The target is a carrier domain-containing protein from Cystobacterineae.

Target sequence: MITMGTQAEKAGAANEVVDKLRQVVLEVLKLDISPRELSGDTNLYELGLESLNVVVLLTSIEKAFDIVIDVEDLSADLFSRWDDLAAFVESKVNGR

Starting nanobody, numbered sequentially along the chain: EVQLVESGGGLVQAGGSLRLSCVASGISYGLDFMAWYRQPPGNERDWVATISVENTYYADSVKGRFTVSRDNAKNTLYLQMNSLEPEDTATYYCWDIYKNIWGQGTLVTVSS

Backbone model:
Amino acid sequence: MITMGTQAEKAGAANEVVDKLRQVVLEVLKLDISPRELSGDTNLYELGLESLNVVVLLTSIEKAFDIVIDVEDLSADLFSRWDDLAAFVESKVNGR
Amino acid sequence: EVQLVESGGGLVQAGGSLRLSCVASGISYGLDFMAWYRQPPGNERDWVATISVENTYYADSVKGRFTVSRDNAKNTLYLQMNSLEPEDTATYYCWDIYKNIWGQGTLVTVSS
């Protein structure tokens, strides 16, 4: 609904894409931490991301945001800094 | 089309309890990935709790006092709030994360 989205825009870029990504990551990695702890240089490998669950994470992101993530867009470094993952997902959602 | 309507807010004394409801209309898929947020007067919206198919998660400030649950037969998400404190005063919103749909909010006021 437009009302809540408008308030988020007015508050300046505490944007719903990053908040939604936080919820998806917490669910996939089964983390019992505040979503705000996913920020800055947070390294998902240190939080339990590994080869088996990274496929689940990518699939969950694609489903949650209705986007396609191509293998050619991926690098191991993408998950080592939260800001890099967040920027990547924002770019895909915005269609740039 | 999905609409979310929260209810159950009101005035309660510190130490008291309230149960909030969030009823979803038009949902044929259930309430698979939902959250509660709250916005204290004059402040930014804060995360309270999240419920997925398999798990629940809580902000540290409410852990042990609040319980999120759902009844898929009634398309209703619940937030049971116990041991309420004045700091819990806020408008509470439910959020369907996958659909990115928010309710209109229900006001909870906790008096000392």
């Amino acid at each position: 609904m437009i009302t809540m989205g408008t308030q988020a825009e007015k508050a300046g870029a505490a944007n719903e894409v990053v908040d939604k990504l936080r919820q998806v990551v917490l669910e996939v990695l089964k983390l019992d931490i505040s979503p705000r702890e996913l920020s800055g240089d947070t390294n998902l490998y240190e939080l339990g991301l590994e080869s088996l669950n990274v496929v689940v994470l990518l699939t969950s992101i694609e489903k949650a945001f209705d986007i396609v993530i191509d293998v050619e867009d991926l690098s191991a470094d993408l998950f080592s800094r939260w800001d890099d993952l967040a920027a990547f997902v924002e770019s895909k959602v915005n269609g740039r | 089309e999905v609409q979310l309507v929260e209810s159950g807010g009101g005035l309660v004394q510190a130490g008291g309890s309230l149960r909030l409801s969030c009823v979803a209309s038009g949902i044929s898929y259930g309430l698979d990935f939902m959250a509660w947020y709250r916005q204290p007067p004059g402040n930014e919206r804060d995360w309270v709790a999240t419920i997925s198919v398999e798990n629940t998660y809580y902000a540290d400030s409410v852990k042990g006092r609040f319980t999120v649950s759902r009844d898929n037969a009634k398309n209703t998400l619940y937030l049971q709030m116990n041991s309420l404190e004045p700091e819990d005063t806020a408008t509470y919103y439910c959020w369907d994360i996958y659909k990115n749909i928010w309710g209109q909010g229900t006001l909870v006021t906790v008096s000392s």

Every structure and binding change here comes from a model's prediction of each variant's interface, and none is measured.

## Candidate 1: positions 58 and 98

We begin with two substitutions in the binder: Y to V at position 58, in CDR2, and Y to K at position 98, in CDR3. Y58 only grazes the target's D32, while Y98 makes a backbone hydrogen bond to the target's K20 and rests against its K63 and A64. This binder is predicted to bind more weakly than the starting design, which remains our template. It has no reliable pose. A lysine near two target lysines may be repelled, though either substitution could be responsible.

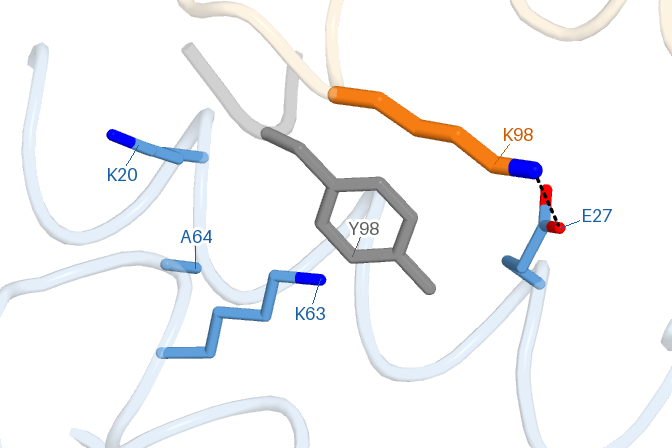
Y to K at position 98, with the old side chain gray, the new one orange, and target K20, E27, K63 and A64 blue. In every panel, a dashed line is a polar contact in that particular model; only those that persist from model to model count as bonds in the text.

## Candidate 2: position 98

Next is Y to L at position 98 alone, replacing the ring that lies against the target's K63 and A64. The predicted affinity trails that of the template. The model cannot place this binder with confidence; perhaps leucine covers that patch less well.

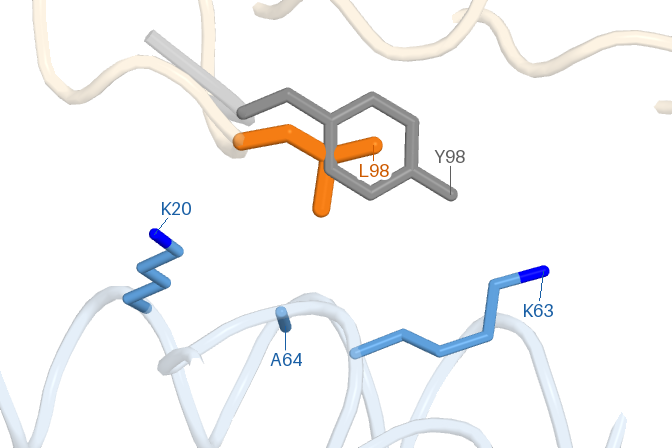
Y to L at position 98, near target K20, K63 and A64.

## Candidate 3: positions 53 and 99

Now take V to P at position 53, in CDR2, and K to R at position 99, in CDR3. Neither original residue touches the target steadily. Should these substitutions be made, recognition is expected to deteriorate. No dependable pose emerges, and lost contacts offer no explanation, although proline might distort the loop.

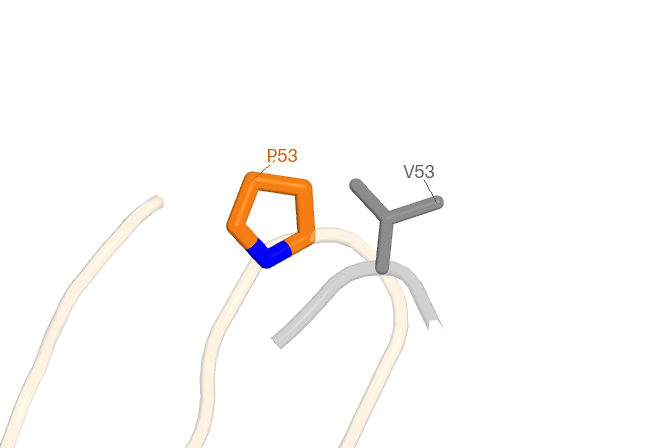
V to P at position 53, with no target residue close enough to draw.

## Candidate 4: positions 95 and 98

Here CDR3 receives W to D at position 95 and Y to E at position 98. W95 lies against the target's D19 and K20, and Y98 also holds K20. Should the pair be adopted, the model expects the target to be held more weakly. The pose is uncertain. Two broad rings are gone, and the aspartate may also repel D19.

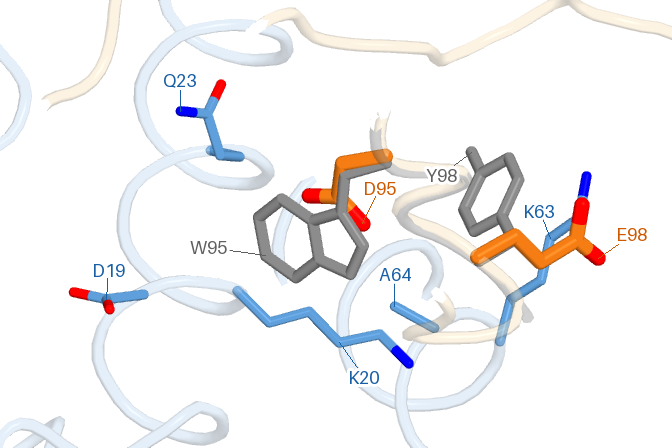
W to D at position 95 and Y to E at position 98, laid onto the template's pose near target D19, K20, K63 and A64.

## Candidate 5: position 97

Consider I to V at position 97, in CDR3. The isoleucine nestles against the target's K20 and Q23, and its backbone hydrogen-bonds to K20. After this substitution, the binder likely binds more loosely, according to the prediction. It has no settled pose, so the template stays. Losing one carbon may thin the packing in this particular setting.

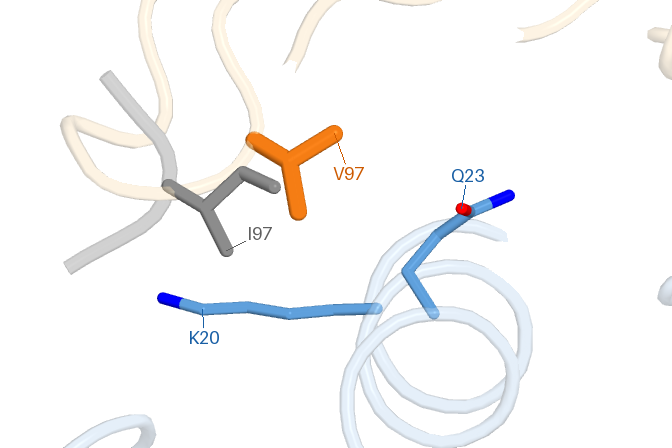
I to V at position 97, beside target K20 and Q23.

## Candidate 6: position 57

In CDR2 we try Y to R at position 57. The tyrosine hydrogen-bonds to the target's E27 and leans on L31. Were the binder to take on arginine, the predicted result would be a large improvement in binding. R57 hydrogen-bonds to the target's Q23 and lies along L26 and D32. Its long chain and broad polar tip seem able to bridge helix and loop, and its charge probably suits the acidic surroundings. This becomes the template.

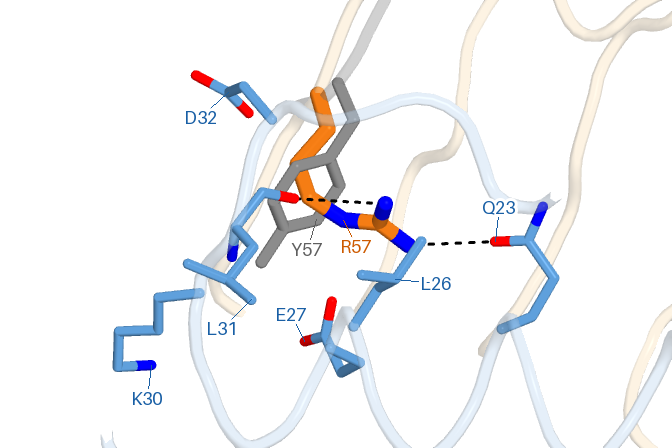
Y to R at position 57, among target Q23, L26, E27, L31 and D32.

## Candidate 7: positions 50, 57 and 101

This candidate combines T to L at position 50, R to Y at position 57 and I to N at position 101. T50, in CDR2, and R57 both hydrogen-bond to the target's Q23; I101, in CDR3, has no steady partner. The binder is computed to bind far more weakly than the template. No convincing pose appears. Giving up arginine reverses the earlier gain, and leucine's side chain cannot hydrogen-bond, so both may contribute.

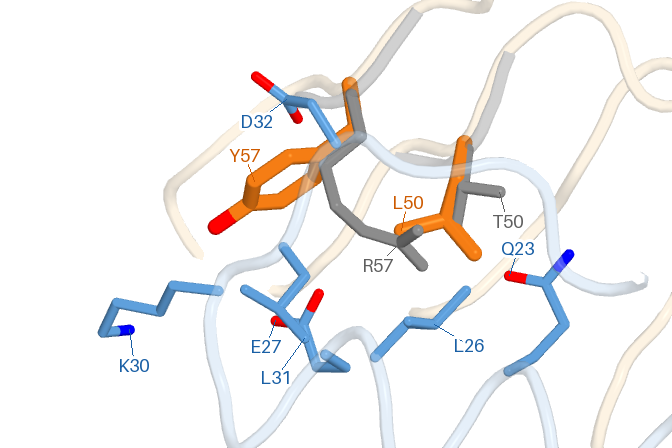
T to L at position 50 and R to Y at position 57, laid onto the template's pose near target Q23, L26, E27 and D32.

## Candidate 8: position 50

Now comes T to Y at position 50 by itself. The small threonine sits against the target's Q23 and hydrogen-bonds to it. The modelled affinity falls far below the template's, and the binder's placement becomes unreliable. Tyrosine keeps a hydroxyl, but on a bulky ring that probably does not fit here.

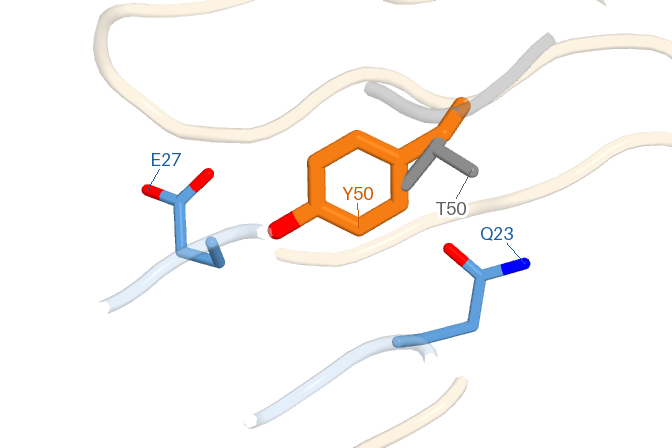
T to Y at position 50, near target Q23 and E27.

## Candidate 9: positions 57 and 99

We pair R to T at position 57 with K to H at position 99. R57 spans the target's Q23, L26 and D32, whereas K99 makes no lasting contact. With these substitutions, recognition is predicted to deteriorate. T57 only brushes the target's L31 and D32, and H99 hardly reaches K20. Threonine is plausibly too short to replace arginine.

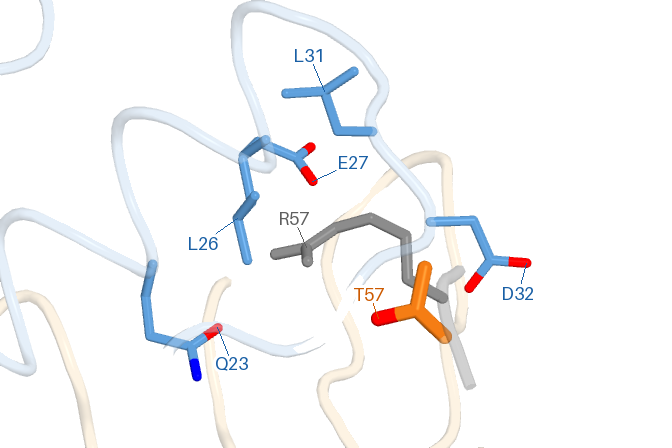
R to T at position 57, near target Q23, L26, L31 and D32.

## Candidate 10: position 57

What about R to K at position 57, which keeps the charge of the residue bonded to the target's Q23? Should it be adopted, the target is expected to be held far more weakly. K57 forms a salt bridge with the target's E27, hydrogen-bonds to the backbone of L26 and L31, and rests on L31. These contacts look favorable and do not readily explain the drop. Arginine's shape and its link to Q23 may matter more than charge alone.

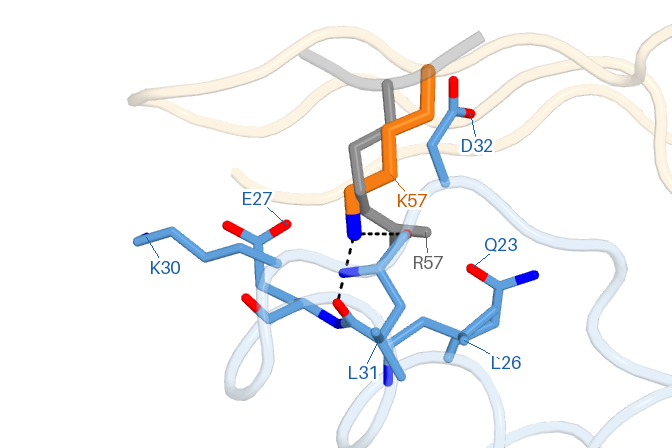
R to K at position 57, among target Q23, L26, E27, L31 and D32.

## Candidate 11: positions 52 and 101

Next come S to H at position 52, in CDR2, and I to H at position 101. S52 hydrogen-bonds to the target's E27, and I101 has no regular contact. The prediction is that this binder likely binds more loosely. H52 presses on E27 without the hydrogen bond, H101 finds no steady partner, and the binder's I97 gains packing on K20. The missing bond is a plausible cause.

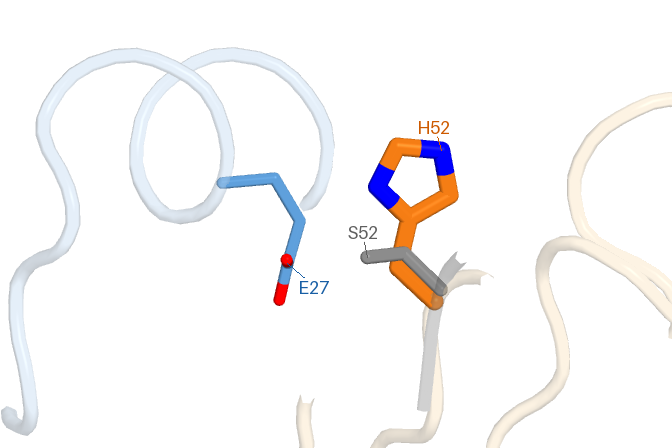
S to H at position 52, beside target E27.

## Candidate 12: positions 50, 52 and 57

CDR2 now takes T to Q at position 50, S to F at position 52 and R to N at position 57. T50 and R57 hydrogen-bond to the target's Q23, and S52 to E27. Were the binder to accept all three, the computed result would be a large loss of binding. The model finds no trustworthy pose. The polar network is probably disrupted, but we cannot divide the blame.

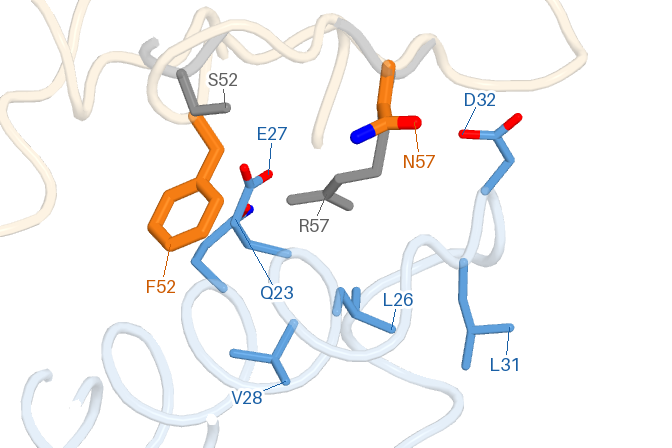
S to F at position 52 and R to N at position 57, laid onto the template's pose near target Q23, L26, E27 and D32.

## Candidate 13: positions 53 and 100

Take V to T at position 53 with N to Q at position 100. V53 has no consistent contact, and N100, in CDR3, hydrogen-bonds to the target's E16. This binder is predicted to bind more strongly than the template. Q100 now hydrogen-bonds to the target's K20 and lies against it, I97 gains packing there too, and T53 still lacks a steady partner. Glutamine's extra reach may help enclose K20, although its effect is not isolated. Both substitutions carry forward.

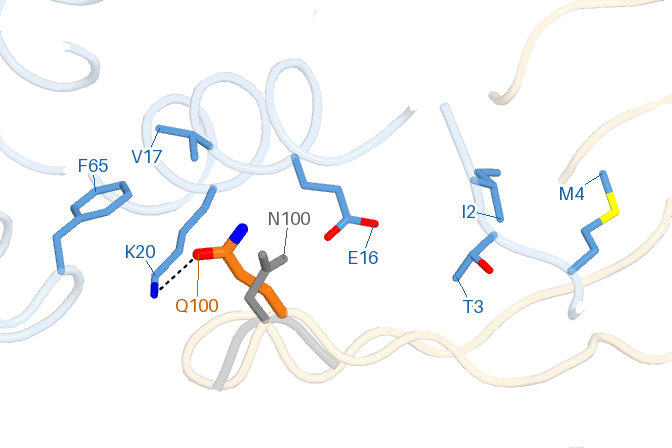
N to Q at position 100, near target E16, V17 and K20.

## Candidate 14: positions 58, 97 and 98

We combine Y to L at position 58, I to V at position 97 and Y to L at position 98. Y58 skims the target's D32, I97 meets K20 and Q23, and Y98 bonds through its backbone to K20 while resting on A64. The expected affinity trails the template's. All three replacements keep the same partners, so the contacts leave the loss unexplained.

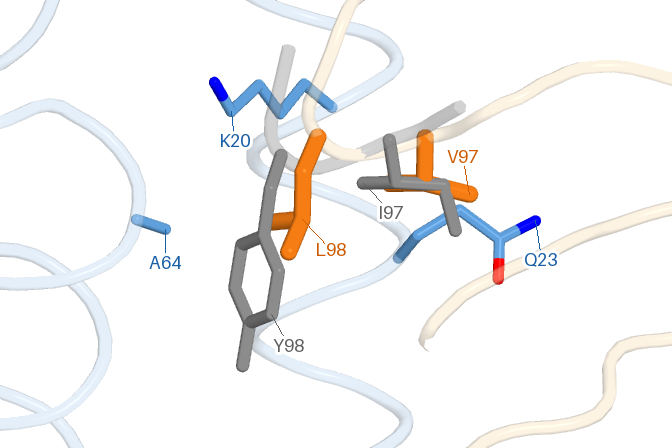
I to V at position 97 and Y to L at position 98, near target K20, Q23 and A64.

## Candidate 15: positions 33 and 55

Here we have F to Q at position 33, in CDR1, and N to D at position 55, in CDR2. F33 covers the target's Q23, V24 and E27, and N55 touches and hydrogen-bonds to E27. Should both be made, predicted recognition deteriorates sharply. No pose is well supported. Glutamine gives up a nonpolar surface, and aspartate may repel E27; either could be costly.

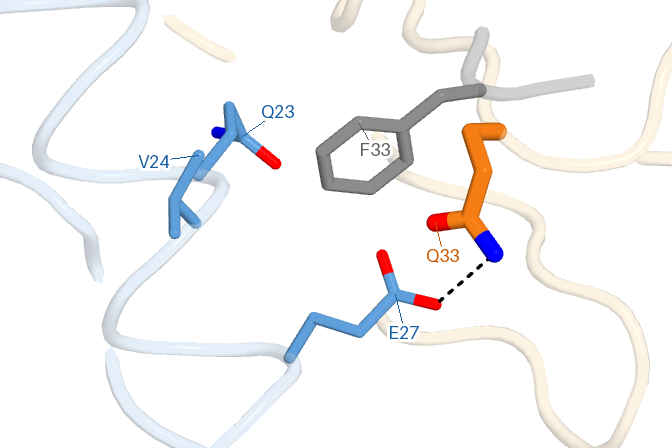
F to Q at position 33, near target Q23, V24 and E27.

## Candidate 16: positions 33, 54 and 97

This candidate has F to L at position 33, E to D at position 54 and I to V at position 97. F33 lies on the target's Q23, V24 and E27, I97 on K20 and Q23, and E54, in CDR2, has no steady contact. Should these be adopted, the model expects the target to be held more tightly. L33 retains only E27, V97 keeps both partners, and D54 forms a salt bridge with the target's K30, despite sitting near the like-charged E27. That bridge may outweigh the costs, but no substitution earns the credit alone. All three enter the template.

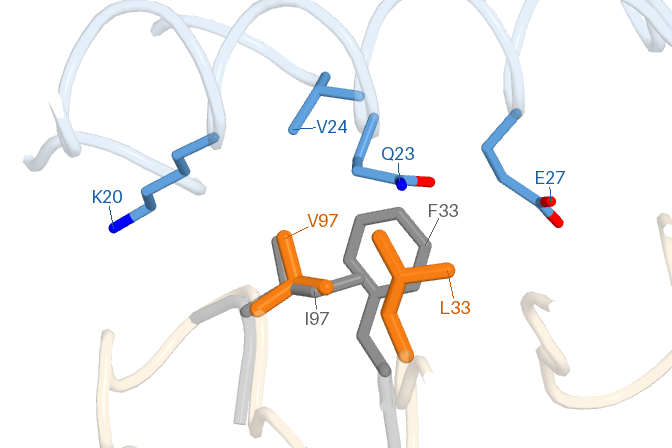
F to L at position 33 and I to V at position 97, near target K20, Q23, V24 and E27.

## Candidate 17: positions 33, 52 and 58

Now consider L to V at position 33, S to D at position 52 and Y to R at position 58. L33 and S52 both touch the target's E27, the serine with a hydrogen bond, while Y58 just reaches D32. After these substitutions, the prediction is of much looser binding. The pose is unresolved. Aspartate facing E27 is a reasonable suspect, though the other changes may contribute.

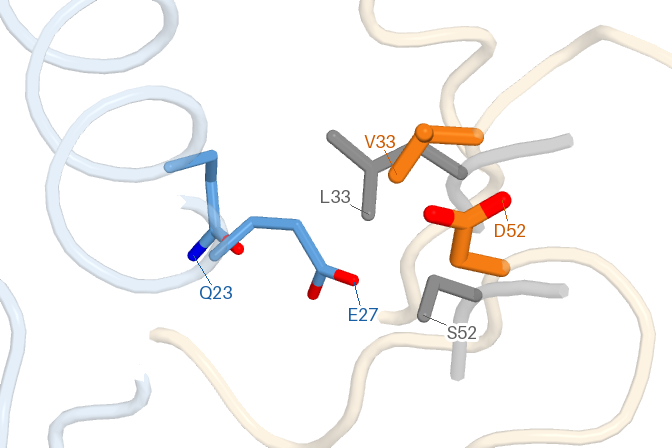
L to V at position 33 and S to D at position 52, near target Q23 and E27.

## What the predictions favor

Candidate 16 is the best overall, with a confidently modelled interface and far stronger predicted binding than the start. It carries L33, T53, D54, R57, V97 and Q100.

Final sequence: EVQLVESGGGLVQAGGSLRLSCVASGISYGLDLMAWYRQPPGNERDWVATISTDNTRYADSVKGRFTVSRDNAKNTLYLQMNSLEPEDTATYYCWDVYKQIWGQGTLVTVSS

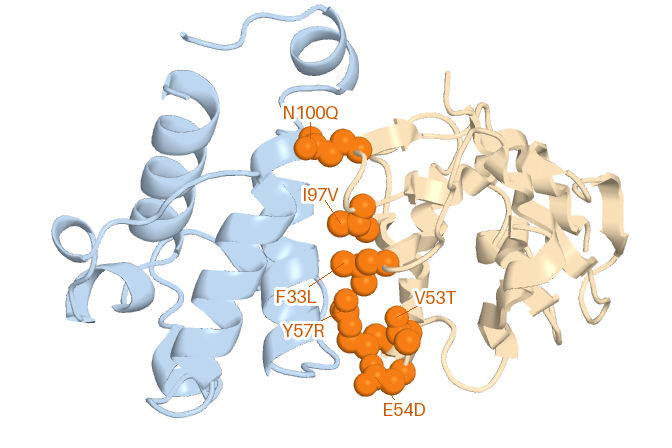
The final complex, with the target pale blue, the binder pale orange, and side chains that differ from the start as orange spheres.

The predictions favor a binder that grips the target's helix around K20, Q23 and E27 and reaches the adjoining loop. Arginine at binder position 57 is the clearest preference, and even lysine cannot stand in for it. Small hydroxyl side chains at 50 and 52 suit Q23 and E27. Leucine at 33 and aspartate at 54, which pairs with the target's K30, are favored as part of a group.

In CDR3, the binder's W95, V97, Y98 and Q100 surround the target's K20. The predictions favor keeping the rings at 95 and 98, while valine at 97 depends on context. The framework contributes too, although these contacts go untested: Y37 bonds to the target's Q23, W102 to E16, and W47 rests on S34 and P35. The binder's E44 and D46 pair with the target's R36, and its K63 with D32.

The things to avoid appear to be bulk at 50 and 52, charge at 98, and acids at 52 or 55 facing E27, though most of that evidence comes from combined substitutions.